Side-chain changes in a minibinder against a spore coat protein

The target is a spore coat protein from Eubacteriales, and the sequence used here may be a single domain of it. The binding site is a mostly helical surface that mixes charged, polar and hydrophobic side chains, with a few residues contributed by loops.

Target sequence: MNLTQKETELLKDLKSQEELCIEKYGKYGADACDGALKNLFSSIRSTEQSHLQTVEKILRGEEVTSPAAPSAVSQTYEGAPSSCSVTEKQNDAYLCRDALAMEKHVSSLYDVSIFEFSDPVLRDTLNHIQKEEQNHGQQLYEYLAKNNMYNA

Starting binder, 93 residues: SKEEEEREYLKKMFRDILEIAMGWFKFKKGDKELGIEDPLDEFGKQEMLRVIKRILKRATKKELEELREEAKKKVPKEDFPEIEKLIEEALKQ

Predicted complex (target, then binder):
Amino acid sequence: MNLTQKETELLKDLKSQEELCIEKYGKYGADACDGALKNLFSSIRSTEQSHLQTVEKILRGEEVTSPAAPSAVSQTYEGAPSSCSVTEKQNDAYLCRDALAMEKHVSSLYDVSIFEFSDPVLRDTLNHIQKEEQNHGQQLYEYLAKNNMYNA
Amino acid sequence: SKEEEEREYLKKMFRDILEIAMGWFKFKKGDKELGIEDPLDEFGKQEMLRVIKRILKRATKKELEELREEAKKKVPKEDFPEIEKLIEEALKQ
């Protein structure tokens, strides 16, 4: 698979962002109080590791196939409400908001990148990853809502 | 034929536009429901809009009308005007 210079640069940027996500979710998981939130961050981190592997595969020139789309609909958060202290819940809320900002940034980076690729299989692959970032965002919103972690 | 392949390629890109927009709308809706103000998305939004406008310039009037009808079915009613505006701008060119 022959990538243009621009395609390669975009993929290197995506790779760096996935590496940062993996590191941050590890730190979020270590810092969080609520066990359900630790599990959520760990689950998201595993998905980001899969994204990194996919981007690395493309950078190595390996063929990728169009992903199966049906499982990328919405994944909702199902955990029980936190029993942590007020101060611990405030920190957990901060971690979720920081994670959410990161998910929005990474999602938009995939959005902008998709249309710079000529191969429709690569576009499908990047779009699939972007949808998984949206699902991560949805899970974080639902955690915040379930635990009454509103700004207003 | 090469022309048919070009049109199928463009149709896929038009559908990709809707998927991207729906993701943006989901983030916007979640933020609004929780009272979150996050200015970090503005650069991504502006770049996304630039790319969408570039792609829609390549669409025929028929394709733009088909995209509008598909968006009407898929996009939540509160968000549809934002997509419709982009399509209407492309129809005028």
């Amino acid at each position: 698979m022959n990538l243009t210079q621009k395609e390669t640069e975009l993929l290197k940027d995506l790779k760096s962002q996935e590496e940062l996500c993996i590191e941050k979710y590890g730190k979020y998981g270590a810092d969080a109080c609520d066990g359900a939130l630790k599990n959520l961050f760990s689950s998201i981190r595993s998905t980001e590791q899969s994204h990194l592997q996919t981007v690395e595969k493309i950078l190595r020139g390996e063929e990728v196939t169009s992903p199966a789309a049906p499982s990328a609909v919405s994944q909702t958060y199902e955990g029980a409400p936190s029993s942590c202290s007020v101060t611990e819940k405030q920190n957990d809320a901060y971690l979720c908001r920081d994670a959410l900002a990161m998910e929005k940034h990474v999602s938009s980076l995939y959005d902008v990148s998709i249309f710079e690729f000529s191969d429709p299989v690569l576009r499908d692959t990047l779009n699939h990853i972007q949808k998984e970032e949206q699902n991560h965002g949805q899970q974080l919103y639902e955690y915040l809502a379930k635990n009454n972690m509103y700004n207003a | 034929s090469k022309e048919e392949e070009e049109r199928e390629y463009l149709k896929k890109m038009f559908r990709d536009i809707l998927e991207i927009a729906m993701g943006w709308f989901k983030f916007k809706k979640g933020d609004k429901e929780l009272g979150i103000e996050d200015p970090l998305d503005e650069f991504g939004k502006q770049e996304m809009l630039r790319v969408i406008k570039r792609i829609l310039k390549r669409a025929t009037k028929k394709e733009l009308e088909e995209l509008r009808e598909e968006a009407k079915k898929k996009v939540p009613k509160e968000d549809f005007p934002e997509i419709e505006k982009l399509i209407e701008e492309a129809l005028k060119q």

All structures and effects on binding described here are computed predictions, not laboratory measurements. Each mutant is made from, and compared with, the best binder so far, called the parent.

1. Does D31→M make the binder stick better to the target? No, predicted binding is worse. In the binder's first helix, D31 forms a salt bridge with target K104 and both hydrogen-bonds to and rests against target Y141. Methionine trades these for nonpolar contact with target L100, A101 and K104, and binder F27 also loses its hold on Y141. A few new contacts elsewhere apparently cannot compensate, and D31 stays.

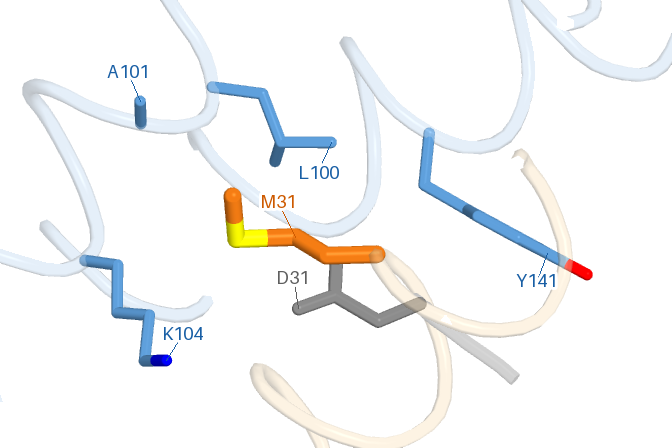
D31→M with target L100, A101, K104 and Y141, showing the old side chain in gray, the new one in orange and the target's residues in blue. Throughout, dashed lines are the polar contacts of just the one model drawn; the description keeps to bonds found in a majority of the models.

2. What does D16→S do to target engagement? Engagement is predicted to be far weaker. D16, in the first helix, touches target F115 and hydrogen-bonds to target N127, although it lies near the like charge of target D124. Serine removes that repulsion but may be too short to reach N127. This is only an inference, since the mutant cannot be placed reliably on the target. The parent is kept.

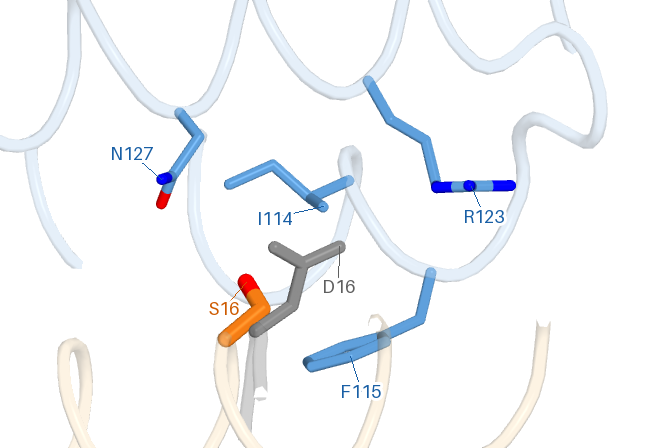
D16→S with target I114, F115, R123 and N127.

3. Would R54→K tighten or loosen the grip on the target? Neither, by prediction. R54 in the binder's second helix makes a salt bridge with target E116, while lysine keeps the charge but finds no lasting partner. That bridge seems to contribute little, and the change is not adopted.

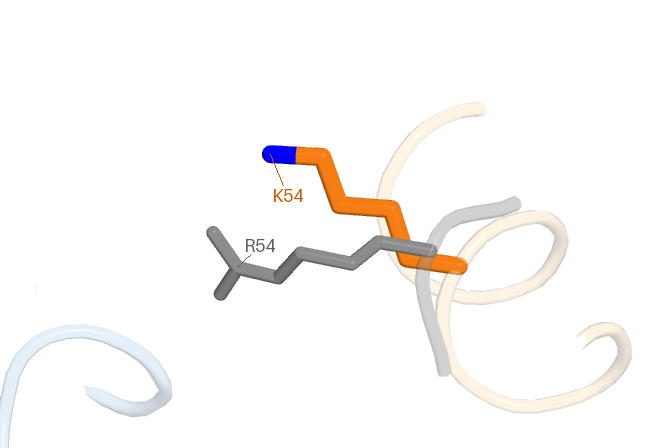
R54→K, with the parent laid onto the mutant's pose and no target residue near enough to draw.

4. What's the verdict on M48→I? Favourable: modelled binding improves. Methionine, in the second helix, only grazes target D111 and V112, whereas isoleucine settles against D111. Nearby, binder I20 shifts from target D111 and F115 to Q130 and Q134, and binder Y9 gains a hydrogen bond to the backbone of target P120. The compact, branched side chain may let the helices seat better. This mutant becomes the parent.

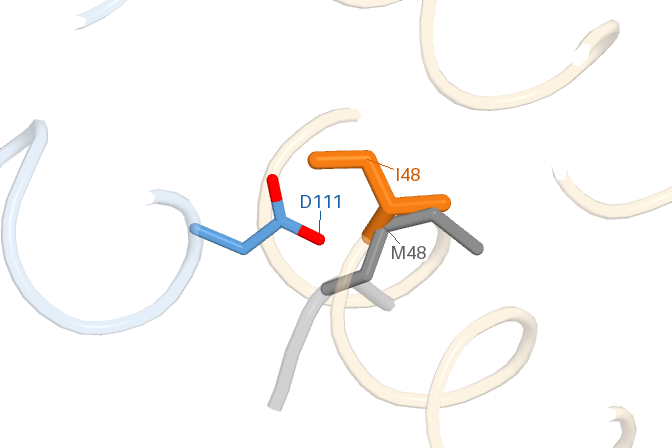
M48→I with target D111, the parent laid onto the mutant's pose.

5. Does the L34→Y mutant gain or lose affinity? It loses a great deal of predicted affinity. At the end of the first helix, L34 nestles against target Y141, L144 and Y150, and its backbone hydrogen-bonds to that of target N151. With tyrosine, no dependable binding arrangement emerges. The rigid ring and its hydroxyl probably fit this hydrophobic patch poorly, and leucine remains.

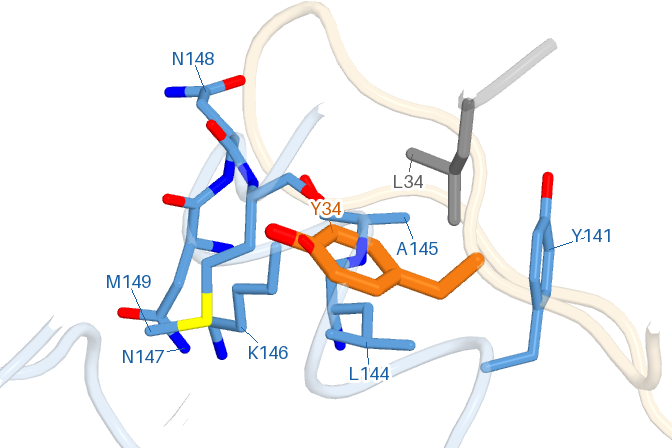
L34→Y laid onto the parent's pose, with target Y141, L144, A145, K146, N147, N148 and M149.

6. Which binds more strongly, L40→M or the parent? The mutant is predicted to be far stronger. Leucine, in the second helix, lies against target K104 and H105, and methionine continues to lie against K104. No new contact appears, so the contacts do not explain the size of the gain, though a flexible chain may follow the lysine's hydrocarbon stem more comfortably. M40 is carried forward alongside I48.

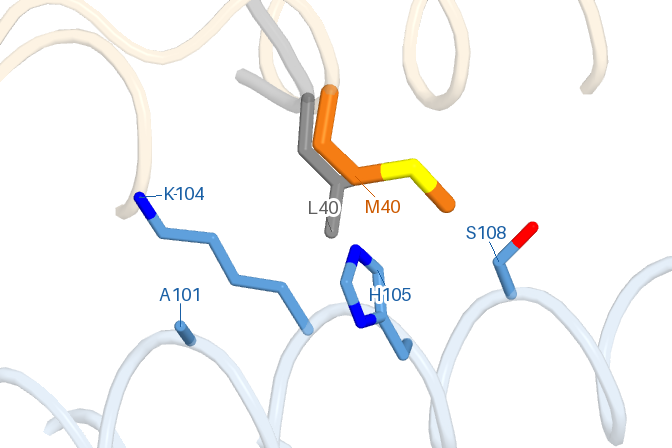
L40→M with target A101, K104, H105 and S108.

7. Does I17→A help the binder stick? No, computed binding stays roughly where it was. Both side chains touch target F115 from the first helix. With alanine, binder I20 regains contact with target D111 and F115, which may offset the lost bulk and the loss of contacts with target K131 and S107. The parent keeps I17.

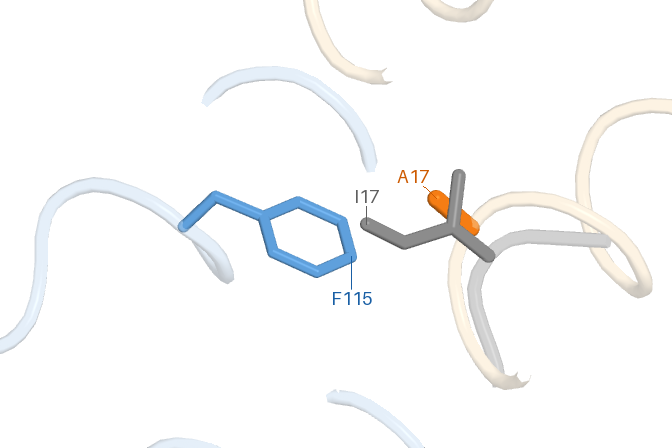
I17→A with target F115.

8. What follows for target engagement when Y9→E and D41→T are made together? Stronger engagement is expected. In the first helix, E9 keeps tyrosine's contact with target P120 and adds a salt bridge with target R123. In the second, T41 replaces aspartate's salt bridge to target K104 with a hydrogen bond. Binder I20 and F27 also pick up target F115 and Q138, respectively. Neither change is tested alone, so the credit cannot be assigned, and both pass into the new parent.

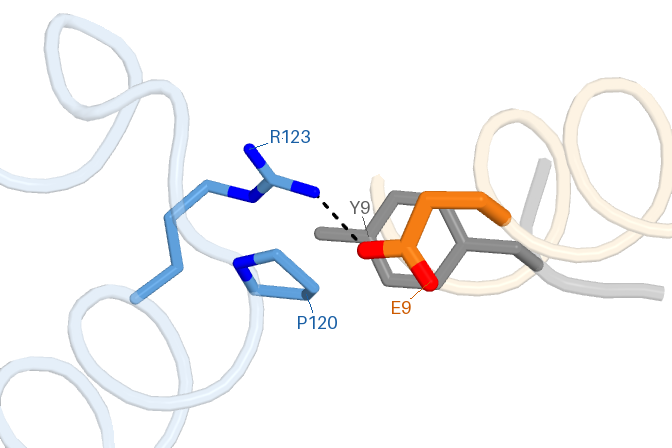
Y9→E with target P120 and R123.

9. Would D38→E tighten or loosen the grip? It would loosen it greatly, according to the prediction. D38 reaches from the loop between the first two helices to form a salt bridge with target K104. Glutamate has the same charge and only one more methylene group, yet the mutant has no trustworthy placement. Side-chain length or the shape of the loop presumably matters here as well as charge. D38 is retained.

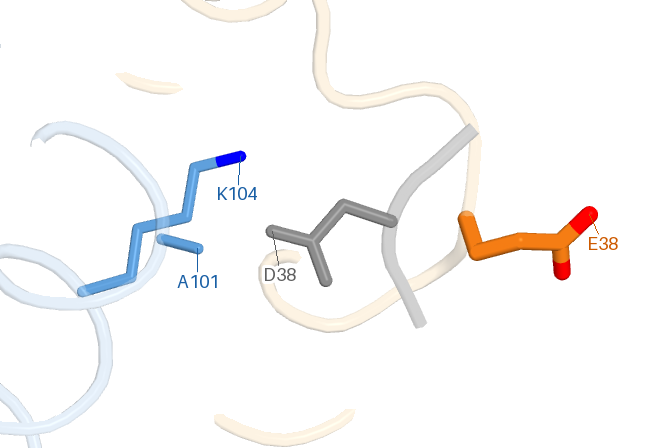
D38→E laid onto the parent's pose, with target A101 and K104.

10. What's the verdict on F27→L? Unfavourable, with weaker predicted binding. From the first helix, F27 spreads across target K104, Q134, G137, Q138 and Y141. Leucine keeps only the contact and backbone hydrogen bond with Y141. It is hydrophobic too, but seems too short to cover this broad patch, so the parent stands.

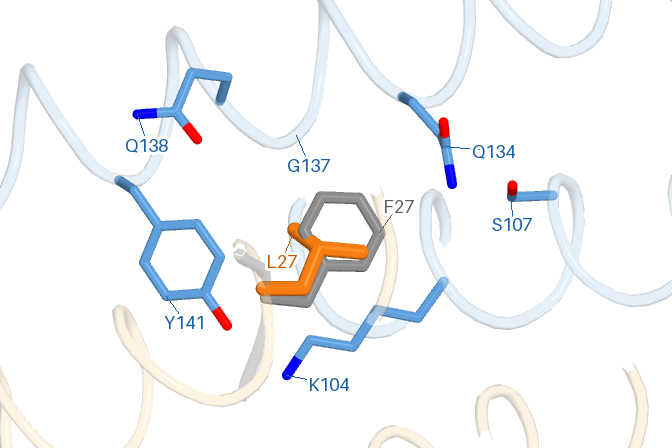
F27→L with target K104, S107, Q134, G137, Q138 and Y141.

11. Does the mutant combining G23→A and D31→I gain or lose affinity? Its predicted affinity falls sharply. In the parent's first helix, G23 just brushes target Q134 and Q138, while D31 links target K104 and Y141. Alanine's methyl group could crowd the interface, and isoleucine cannot make aspartate's polar bonds. The mutant yields no reliable complex and the two effects cannot be separated, although D31→M already suggests that position 31 is sensitive. Neither change is kept.

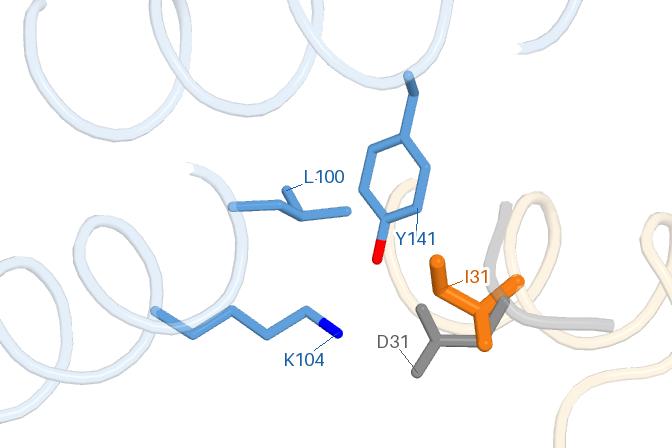
D31→I laid onto the parent's pose, with target L100, K104 and Y141.

12. Which binds more strongly, the parent or a mutant with E19→T and L34→M? Neither; they look equivalent in the prediction. Position 19, in the first helix, only skims the target with either side chain. M34 loses leucine's contact with target Y141 but preserves those with L144, A145 and Y150, along with the backbone bond to N151. A flexible hydrophobic chain thus seems acceptable where tyrosine is not, at least in this pairing. The parent is unchanged.

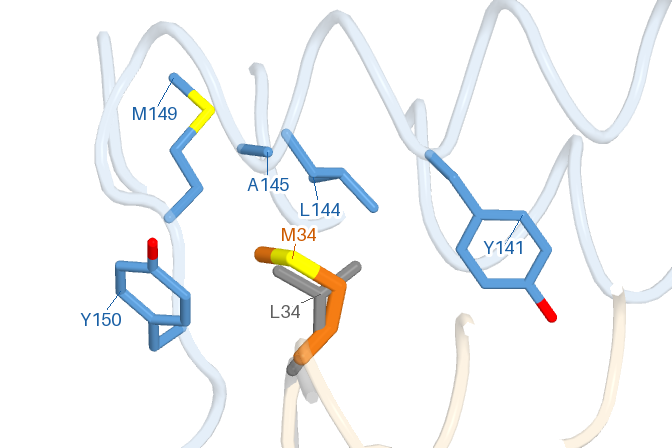
L34→M with target Y141, L144, A145, M149 and Y150.

13. Does F27→M make the binder stick better? No, modelled binding is about the same. Methionine keeps the ring's contacts with target Q134 and Y141, and the backbone hydrogen bond survives, but it gives up K104, G137 and Q138. Unlike leucine, it still spans from Q134 to Y141, which suggests that reach matters more than aromaticity. F27 stays.

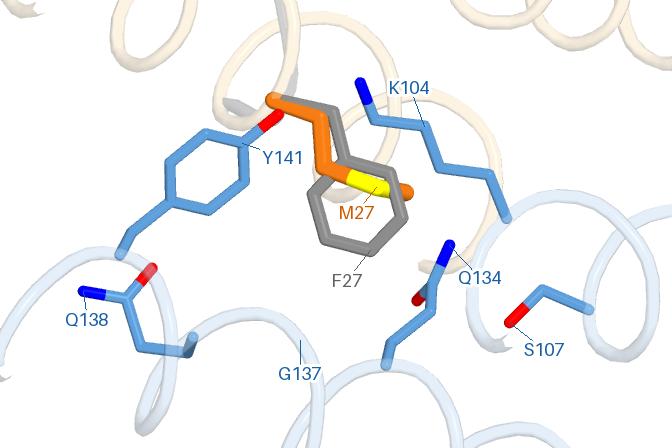
F27→M with target K104, S107, Q134, G137, Q138 and Y141.

14. What is the consequence of G35→K for target engagement? Much weaker engagement is predicted. G35 sits in the loop just after the first helix, in slight contact with target N151, and the lysine mutant finds no convincing position on the target. Glycine may allow a turn that other residues strain to adopt, or there may be no room for a long side chain. The change is dropped.

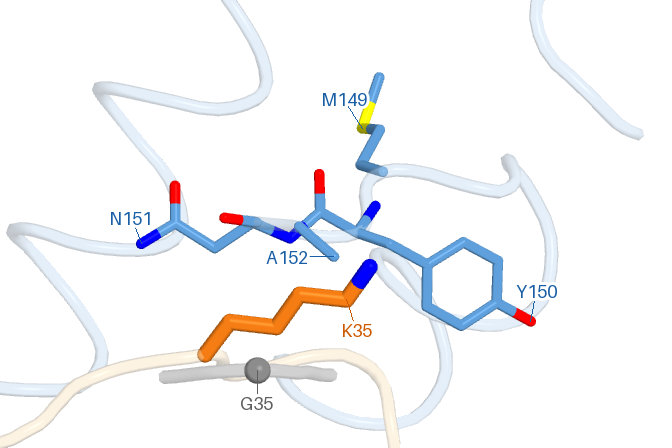
G35→K laid onto the parent's pose, with target M149, Y150, N151 and A152.

15. Would D31→Q tighten or loosen the grip? The computed grip is far looser. Glutamine still touches and hydrogen-bonds to target K104, but aspartate's salt bridge and its contacts with target Y141 are gone. Together with the methionine and isoleucine mutants, this suggests a need for a short, charged side chain that serves both partners at once. Polarity alone appears insufficient, and D31 remains.

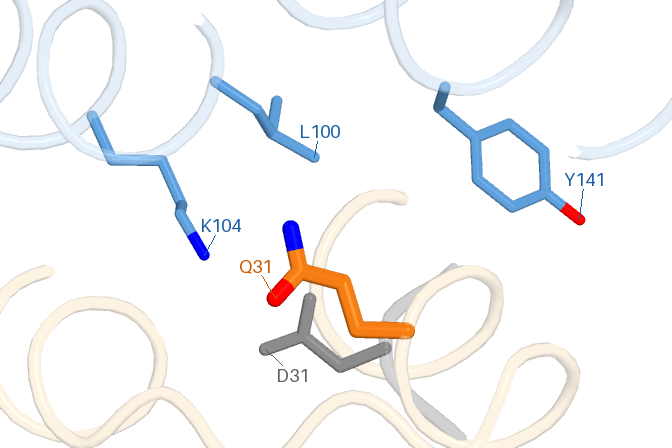
D31→Q with target L100, K104 and Y141.

16. What's the verdict on K62→E? Neutral, with predicted binding essentially unchanged. Position 62 is in the third helix, where neither side chain makes steady contact with the target, which probably explains why reversing the charge matters so little. Binder E9 gains some packing against target R123 without evident benefit. The parent is kept.

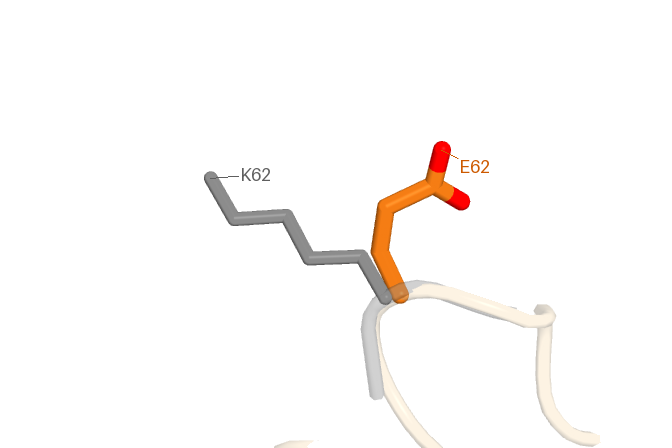
K62→E, with no target residue near enough to draw.

The best design overall is mutant 8, which carries Y9→E, L40→M, D41→T and M48→I. It is predicted to bind far better than the starting binder, and its interface is modelled with confidence.

Final sequence: SKEEEEREELKKMFRDILEIAMGWFKFKKGDKELGIEDPMTEFGKQEILRVIKRILKRATKKELEELREEAKKKVPKEDFPEIEKLIEEALKQ

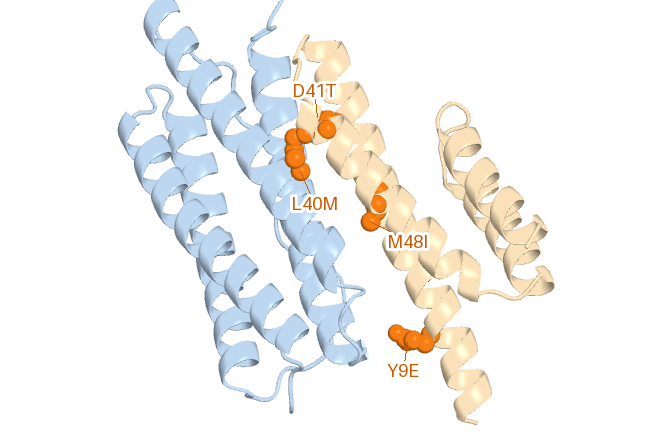
The whole final complex, with the target in pale blue, the binder in pale orange and the side chains that differ from the start as orange spheres.

The predictions favor a binder that surrounds target K104 and covers the neighbouring surface around target Y141. On the binder, that means short acidic side chains at 31 and 38, methionine at 40, and a hydrophobic residue with enough reach at 27, either phenylalanine or methionine. Position 34 suits leucine, or apparently methionine, against target L144, A145 and Y150, with glycine following at 35.

Across the rest of the site, they favor binder D16 beside target N127, binder I48 against target D111, and the combination of E9 and T41, which face target R123 and K104. Binder M13, I17, I20 and V51 give target F115 a hydrophobic surround, though alanine is tolerated at 17. Binder positions 19, 54 and 62 seem indifferent to the changes tried.

The predictions argue against removing the charge at binder position 31, lengthening the acid at 38, shortening 16 to serine or 27 to leucine, and placing tyrosine at 34 or lysine at 35. At these positions, the length and shape of a side chain appear to count as well as its chemical class.